# Substitutions in a nanobody against an AsnC family transcriptional regulator

The target was an AsnC family transcriptional regulator from an Oceanospirillaceae bacterium, possibly a single domain of it.

Target sequence: MACVFVQIRCNPGKTYAVADAIYEREIASELFSTSGDYDLLMKLYIPAEEDVGRFINDNLLGIEGISRSLTTLTFKAF

Starting nanobody, numbered sequentially: QVQLQESGGGLVQAGGSLRLSCAASGSVFSFDMMGWYRQAPGKQREFVAISHLRNRAYAGSVKGRFTISRDNAKNTVYLQMNSLEPEDTAVYYCNVENEDDRYWGQGTQVTVSA

Modelled complex:
């Protein structure tokens, strides 16, 4: 399993609705609101054999109010 | 040490359902990753589903048909398998993973007949 972080930028006024959708879909192990250019940060685990970009897009498919996402792969936890 | 005991496997016709259970004993915590893998004859062991905190992830081939759930009070993970197909025939293994180690059960056979 690979640990992945995704930063999500939401359309104005949509952050809580997006967070609720992520929570209800059980997409992430942890979900945070953040300051800066992005509104949410999620941590999740992906099978090592999977295409990460497709996996993330499939999990977020149909959630209204997302304007942008940035995926960060991790290789080792210290 | 962690010990894992799978149950619930068997023979079922295509379109049928089975529910697998895996009871964990030893040092298993709510934040440990628990999941299911499977191995068909002549193939490599492949990922099926994982449960970690609120994260539920599935292999593409089982998404929508299989549901993983977890009871932390009983240290037990479940796999509800619906709309079974002959291609789902395999030995199903329970898995616990933490930072340092991976633990495997003995496996339970699932056979889906046409």

All structures and binding effects here are model predictions, and experiments might show something different.

## Met33Leu and Asn55Ser

The first candidate combined Met33Leu in CDR1 with Asn55Ser in CDR2, and it ranked higher than the starting design. Leu33 kept methionine's contact with target Tyr45 but lost the one with Met1. Asn55 had hydrogen-bonded to the backbones of target Ile27, Ala28 and Tyr45. The smaller serine kept the Ile27 bond and still lay against Ala28 and Ser29, but no longer reached Leu44 or Tyr45.

These lost contacts do not explain the gain, and neither substitution can be credited alone. Both were carried forward in what became the current lead.

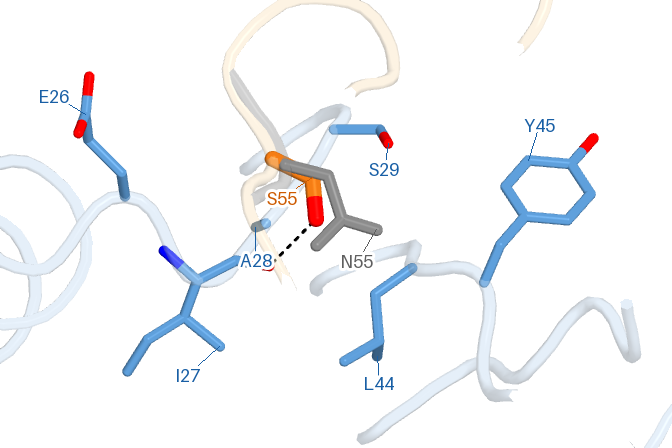
Asn55Ser beside target residues 26–29, Leu44 and Tyr45, with the old side chain gray, the new one orange and the target's residues blue. In every panel, a dashed line is a polar contact in that particular model; the text counts only contacts that most of the models share.

## His52Tyr

His52Tyr, in CDR2, was predicted to weaken binding greatly. His52 had hydrogen-bonded to target Ser29 and rested against Tyr45, whereas the tyrosine candidate could not be placed reliably on the target. Tyrosine is longer and lacks histidine's ring nitrogens, so it probably could not fit the same polar site.

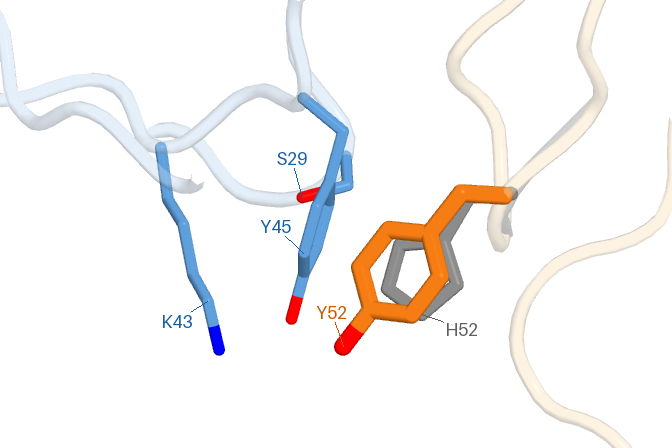
His52Tyr near target Ser29, Lys43 and Tyr45.

## His52Tyr and Ser55Val

Pairing His52Tyr with Ser55Val also ranked far below the current lead. No dependable binding arrangement emerged to replace the hydrogen bonds from His52 to target Ser29 and from Ser55 to target Ile27. Since His52Tyr was already damaging alone, this candidate revealed little about valine.

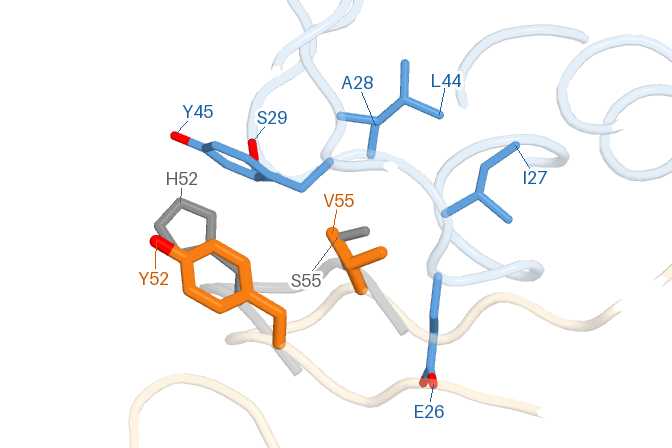
Ser55Val and His52Tyr with target residues 26–29, Leu44 and Tyr45.

## Ile50Val and Tyr58Ile

The CDR2 substitutions Ile50Val and Tyr58Ile were together expected to hurt badly. Ile50 had pressed against target Met1, while Tyr58 only grazed target Phe55. With both shortened, the nanobody's position became uncertain. Lost hydrophobic contact or weaker support for the loop could be responsible, but the two effects were not separated.

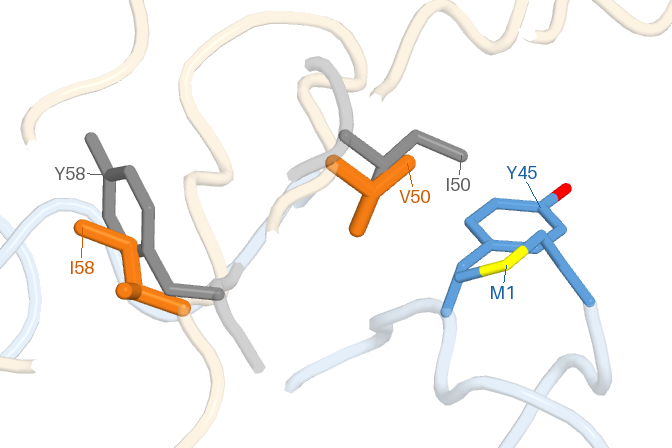
Ile50Val and Tyr58Ile, shown with target Met1 and Tyr45.

## Ser55Val

On its own, Ser55Val was predicted to destabilize the complex severely. Serine had hydrogen-bonded to the backbone of target Ile27 while sitting against Ala28 and Ser29, and valine gave no trustworthy model of the complex. It has no hydroxyl and branches at the β-carbon, which may be awkward so close to the target's main chain.

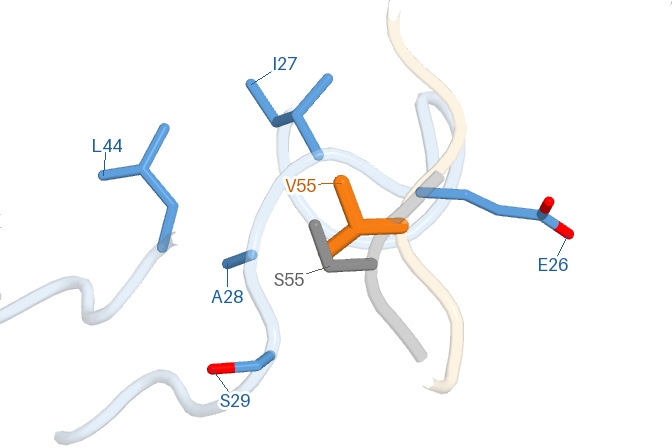
Ser55Val beside target residues 26–29 and Leu44.

## Leu53Ile and Ser55Tyr

A candidate with Leu53Ile and Ser55Tyr, both in CDR2, ranked much lower than the current lead. Ile53 only brushed target Ser29, which leucine had contacted firmly. Tyr55 spread across target Ile27, Ala28, Ser29, Leu44 and Tyr45, exchanging the hydrogen bond to the Ile27 backbone for one to the Tyr45 backbone. Broader contact thus did not mean a better design, although either substitution could have caused the decline.

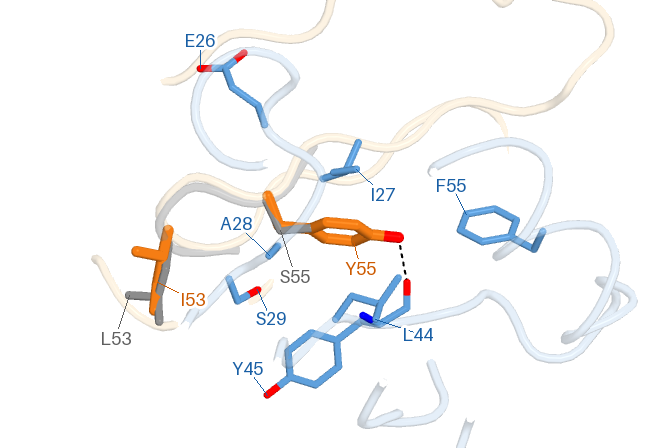
Ser55Tyr and Leu53Ile with target residues 26–29, Leu44, Tyr45 and Phe55.

## Leu33Phe

Leu33Phe was expected to hurt binding. The CDR1 phenylalanine touched target Met1 as well as Tyr45, and framework Phe47 gained a contact with target Glu50. These additions do not account for the loss, though a rigid ring may fit this hydrophobic patch less comfortably than leucine.

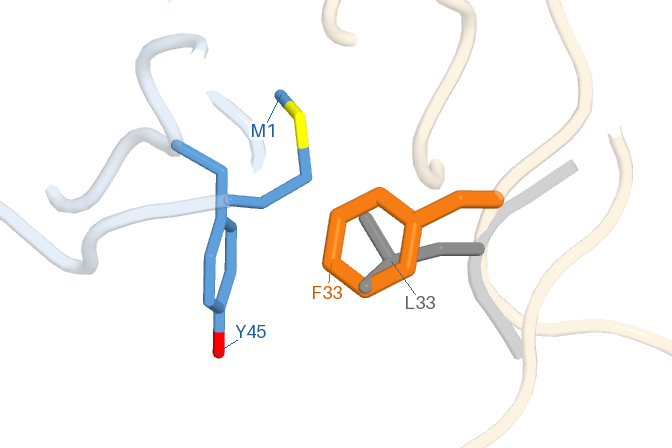
Leu33Phe next to target Met1 and Tyr45.

## Ala57Gln

Ala57Gln, in CDR2, was predicted to strengthen binding substantially. Alanine had simply touched target Phe55. Glutamine kept that contact and added hydrogen bonds to the Ile27 backbone and to Asn59, linking a target loop with a target helix. Nearby, the nanobody's Ser55 gained a main-chain hydrogen bond with target Ala28.

Glutamine's reach and its amide, which can both donate and accept hydrogen bonds, probably suited this site. The candidate became the current lead, carrying Leu33, Ser55 and Gln57.

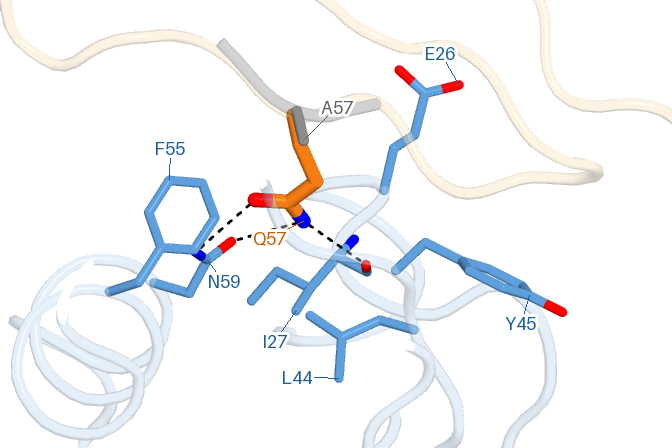
Ala57Gln among target Glu26, Ile27, Leu44, Tyr45, Phe55 and Asn59.

## Ser55Thr

Ser55Thr ranked far below the new lead. Ser55 now bonded to the backbones of both target Ile27 and Ala28, but with threonine the nanobody found no convincing placement. Threonine retains the hydroxyl and adds only a methyl group, which suggested that β-branching was a problem even when the polar group remained.

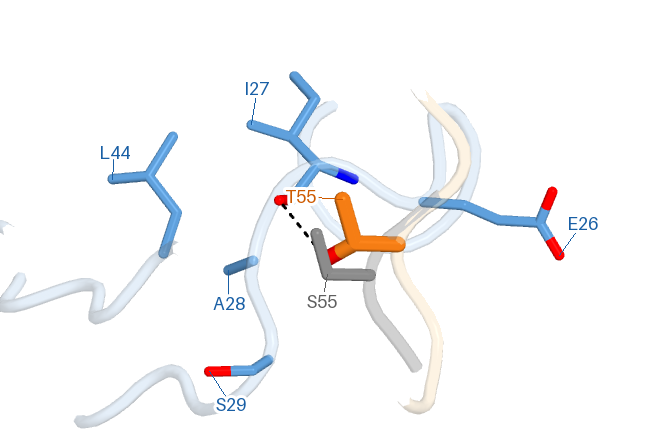
Ser55Thr beside target residues 26–29 and Leu44.

## Ser55Ile

A large loss of binding was also predicted for Ser55Ile. The model could not settle on a complex, leaving no evidence that serine's bonds to target Ile27 and Ala28 survived. Isoleucine is β-branched like valine and threonine, so the same crowding could explain all three results.

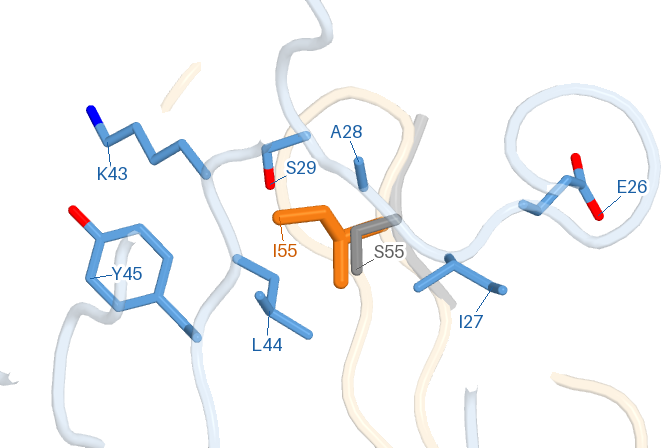
Ser55Ile laid onto the earlier design's pose, with target residues 26–29, Lys43, Leu44 and Tyr45.

## Leu33Ile and Ser55Gly

Together, Leu33Ile and Ser55Gly were predicted to destabilize the complex. Ile33 touched target Met1 and Tyr45, as Leu33 did in the current lead. Gly55 preserved the main-chain bond with target Ala28 but lost the Ile27 bond and the close fit against Ala28 and Ser29. Elsewhere, Leu53 gained contact with target Glu30, and Arg54 drew away from Glu26.

Removing serine's side chain plausibly loosened the loop's grip, although Ile33 may have contributed.

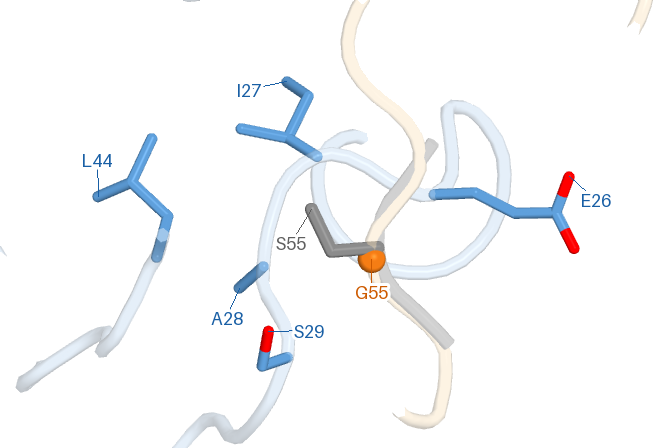
Ser55Gly beside target residues 26–29 and Leu44.

## His52Ile

With His52Ile, the candidate ranked lower than the current lead. Isoleucine still lay against target Tyr45, now joined by Ile50, but the hydrogen bonds to Ser29 disappeared. Ser55 also lost its main-chain bond with target Ala28. Hydrophobic contact apparently could not replace histidine's polar anchoring, which may also steady the neighboring loop.

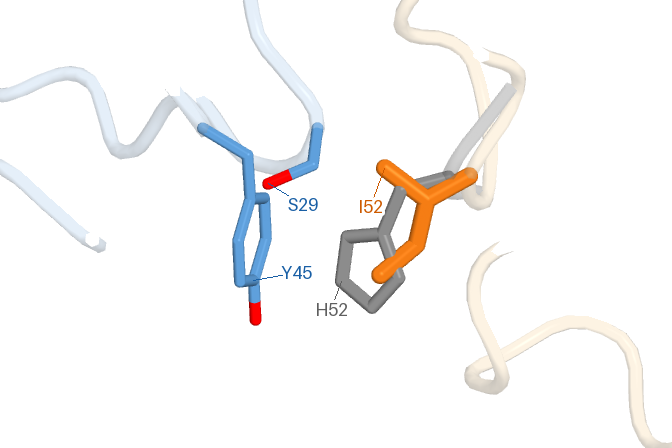
His52Ile near target Ser29 and Tyr45.

## Ser55Trp

Ser55Trp was expected to hurt severely. Where serine had fitted closely against target Ile27, Ala28 and Ser29, tryptophan yielded no credible binding geometry. Its indole was probably too bulky for a position so near the target's backbone.

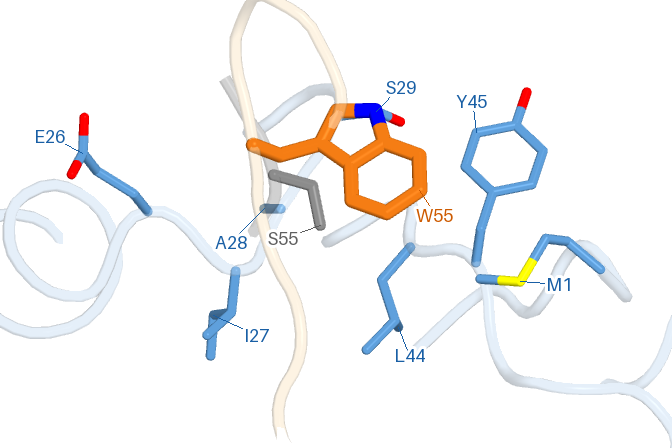
Ser55Trp with target Met1, residues 26–29, Leu44 and Tyr45.

## Gln57Asp

Gln57Asp was predicted to weaken binding sharply. Glutamine had bridged target Ile27 and Asn59 while touching Phe55, and the aspartate candidate could not be positioned with confidence. Aspartate is shorter and lacks the amide's hydrogen-bond donor. Because even alanine had supported a complex, a negative charge beside target Phe55 and near acidic Glu26 was probably an additional liability.

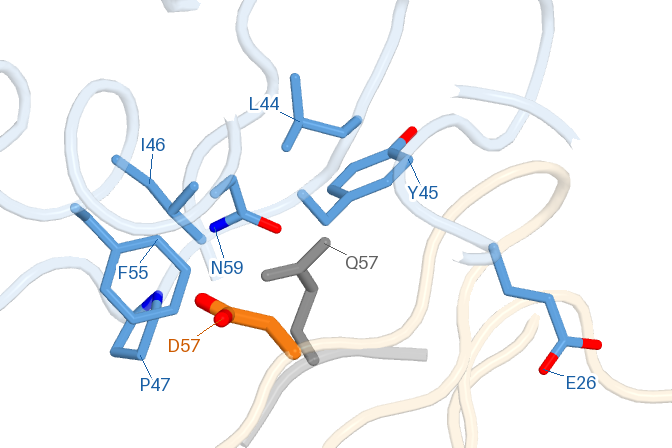
Gln57Asp laid onto the earlier design's pose, with target Glu26, residues 44–47, Phe55 and Asn59.

## Arg54Phe

The CDR2 substitution Arg54Phe ranked lower than the current lead. Arginine had hydrogen-bonded to the backbone of target Tyr23 and lain against Tyr23 and Glu26. Phenylalanine only skimmed those residues, along with Ala28 and Ser29, while Leu53 gained contact with target Glu30. A long, positively charged hydrogen-bond donor seemed better suited to this acidic neighborhood than a nonpolar ring.

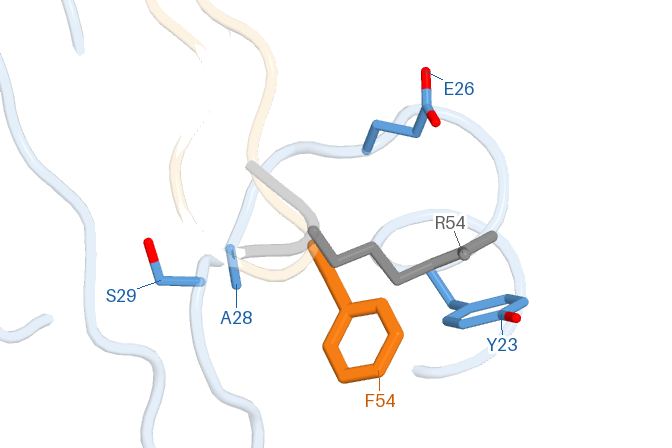
Arg54Phe near target Tyr23, Glu26, Ala28 and Ser29.

## Leu33Phe and Glu99Asp

Combining Leu33Phe with Glu99Asp in CDR3 was expected to hurt. Phe33 touched target Met1 and Tyr45 just as leucine had, and neither acid at position 99 made lasting target contact. However, the nanobody's Glu97 lost its contact and hydrogen bond with target Met1, and Arg54 lost contact with target Glu26. The result agreed with the earlier Leu33Phe candidate, leaving the effect of Glu99Asp unresolved.

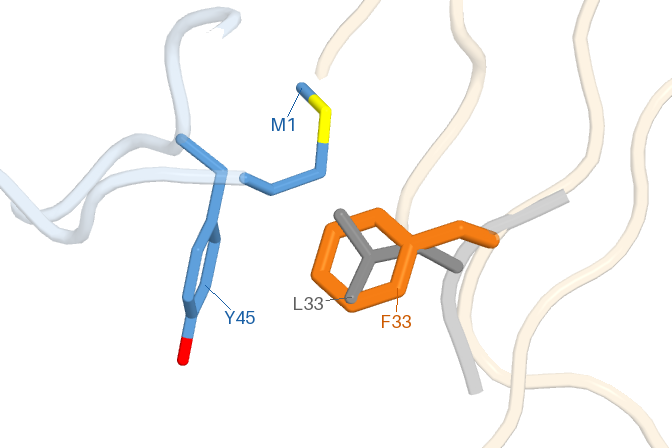
Leu33Phe with target Met1 and Tyr45.

## The resulting design

The best design carried Met33Leu, Asn55Ser and Ala57Gln. It ranked far higher than the starting nanobody, and its interface was predicted with confidence.

Final sequence: QVQLQESGGGLVQAGGSLRLSCAASGSVFSFDLMGWYRQAPGKQREFVAISHLRSRQYAGSVKGRFTISRDNAKNTVYLQMNSLEPEDTAVYYCNVENEDDRYWGQGTQVTVSA

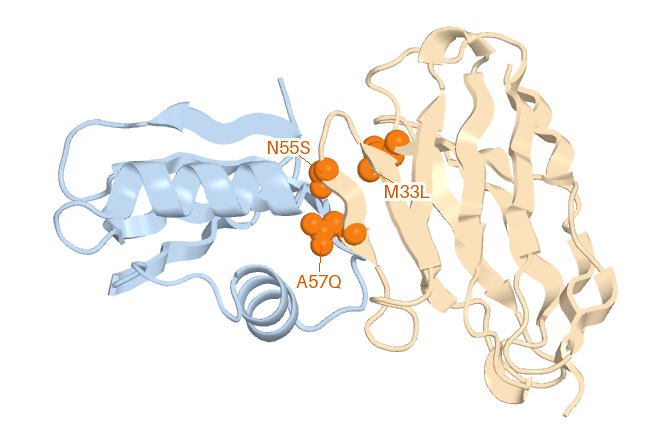
The whole final complex, with the target pale blue, the nanobody pale orange and the side chains that differ from the start as orange spheres.

## What this target wants from a binder

The predictions favor a CDR2 that hydrogen-bonds closely along target residues 26–29. They favor histidine at nanobody position 52 for target Ser29, arginine at 54 for Tyr23 and Glu26, and a small, unbranched polar residue such as serine at 55 for Ile27 and Ala28. Arg56 adds a main-chain bond to target Glu26. The clearest single gain came from glutamine at 57, whose long, neutral side chain joined target Ile27 to Asn59.

Alongside this polar network, the modelled interface surrounds target Met1 with hydrophobic Leu33, Phe47 and Ile50. Leu33 also meets target Tyr45, and Glu97 bonds to the Met1 backbone.

The predictions disfavor β-branched or bulky residues at nanobody position 55, tyrosine or isoleucine at 52, phenylalanine at 33 or 54, aspartate at 57, and shortening 50 and 58 together. Well-placed hydrogen bonds with little crowding appeared to matter more than extra contact surface.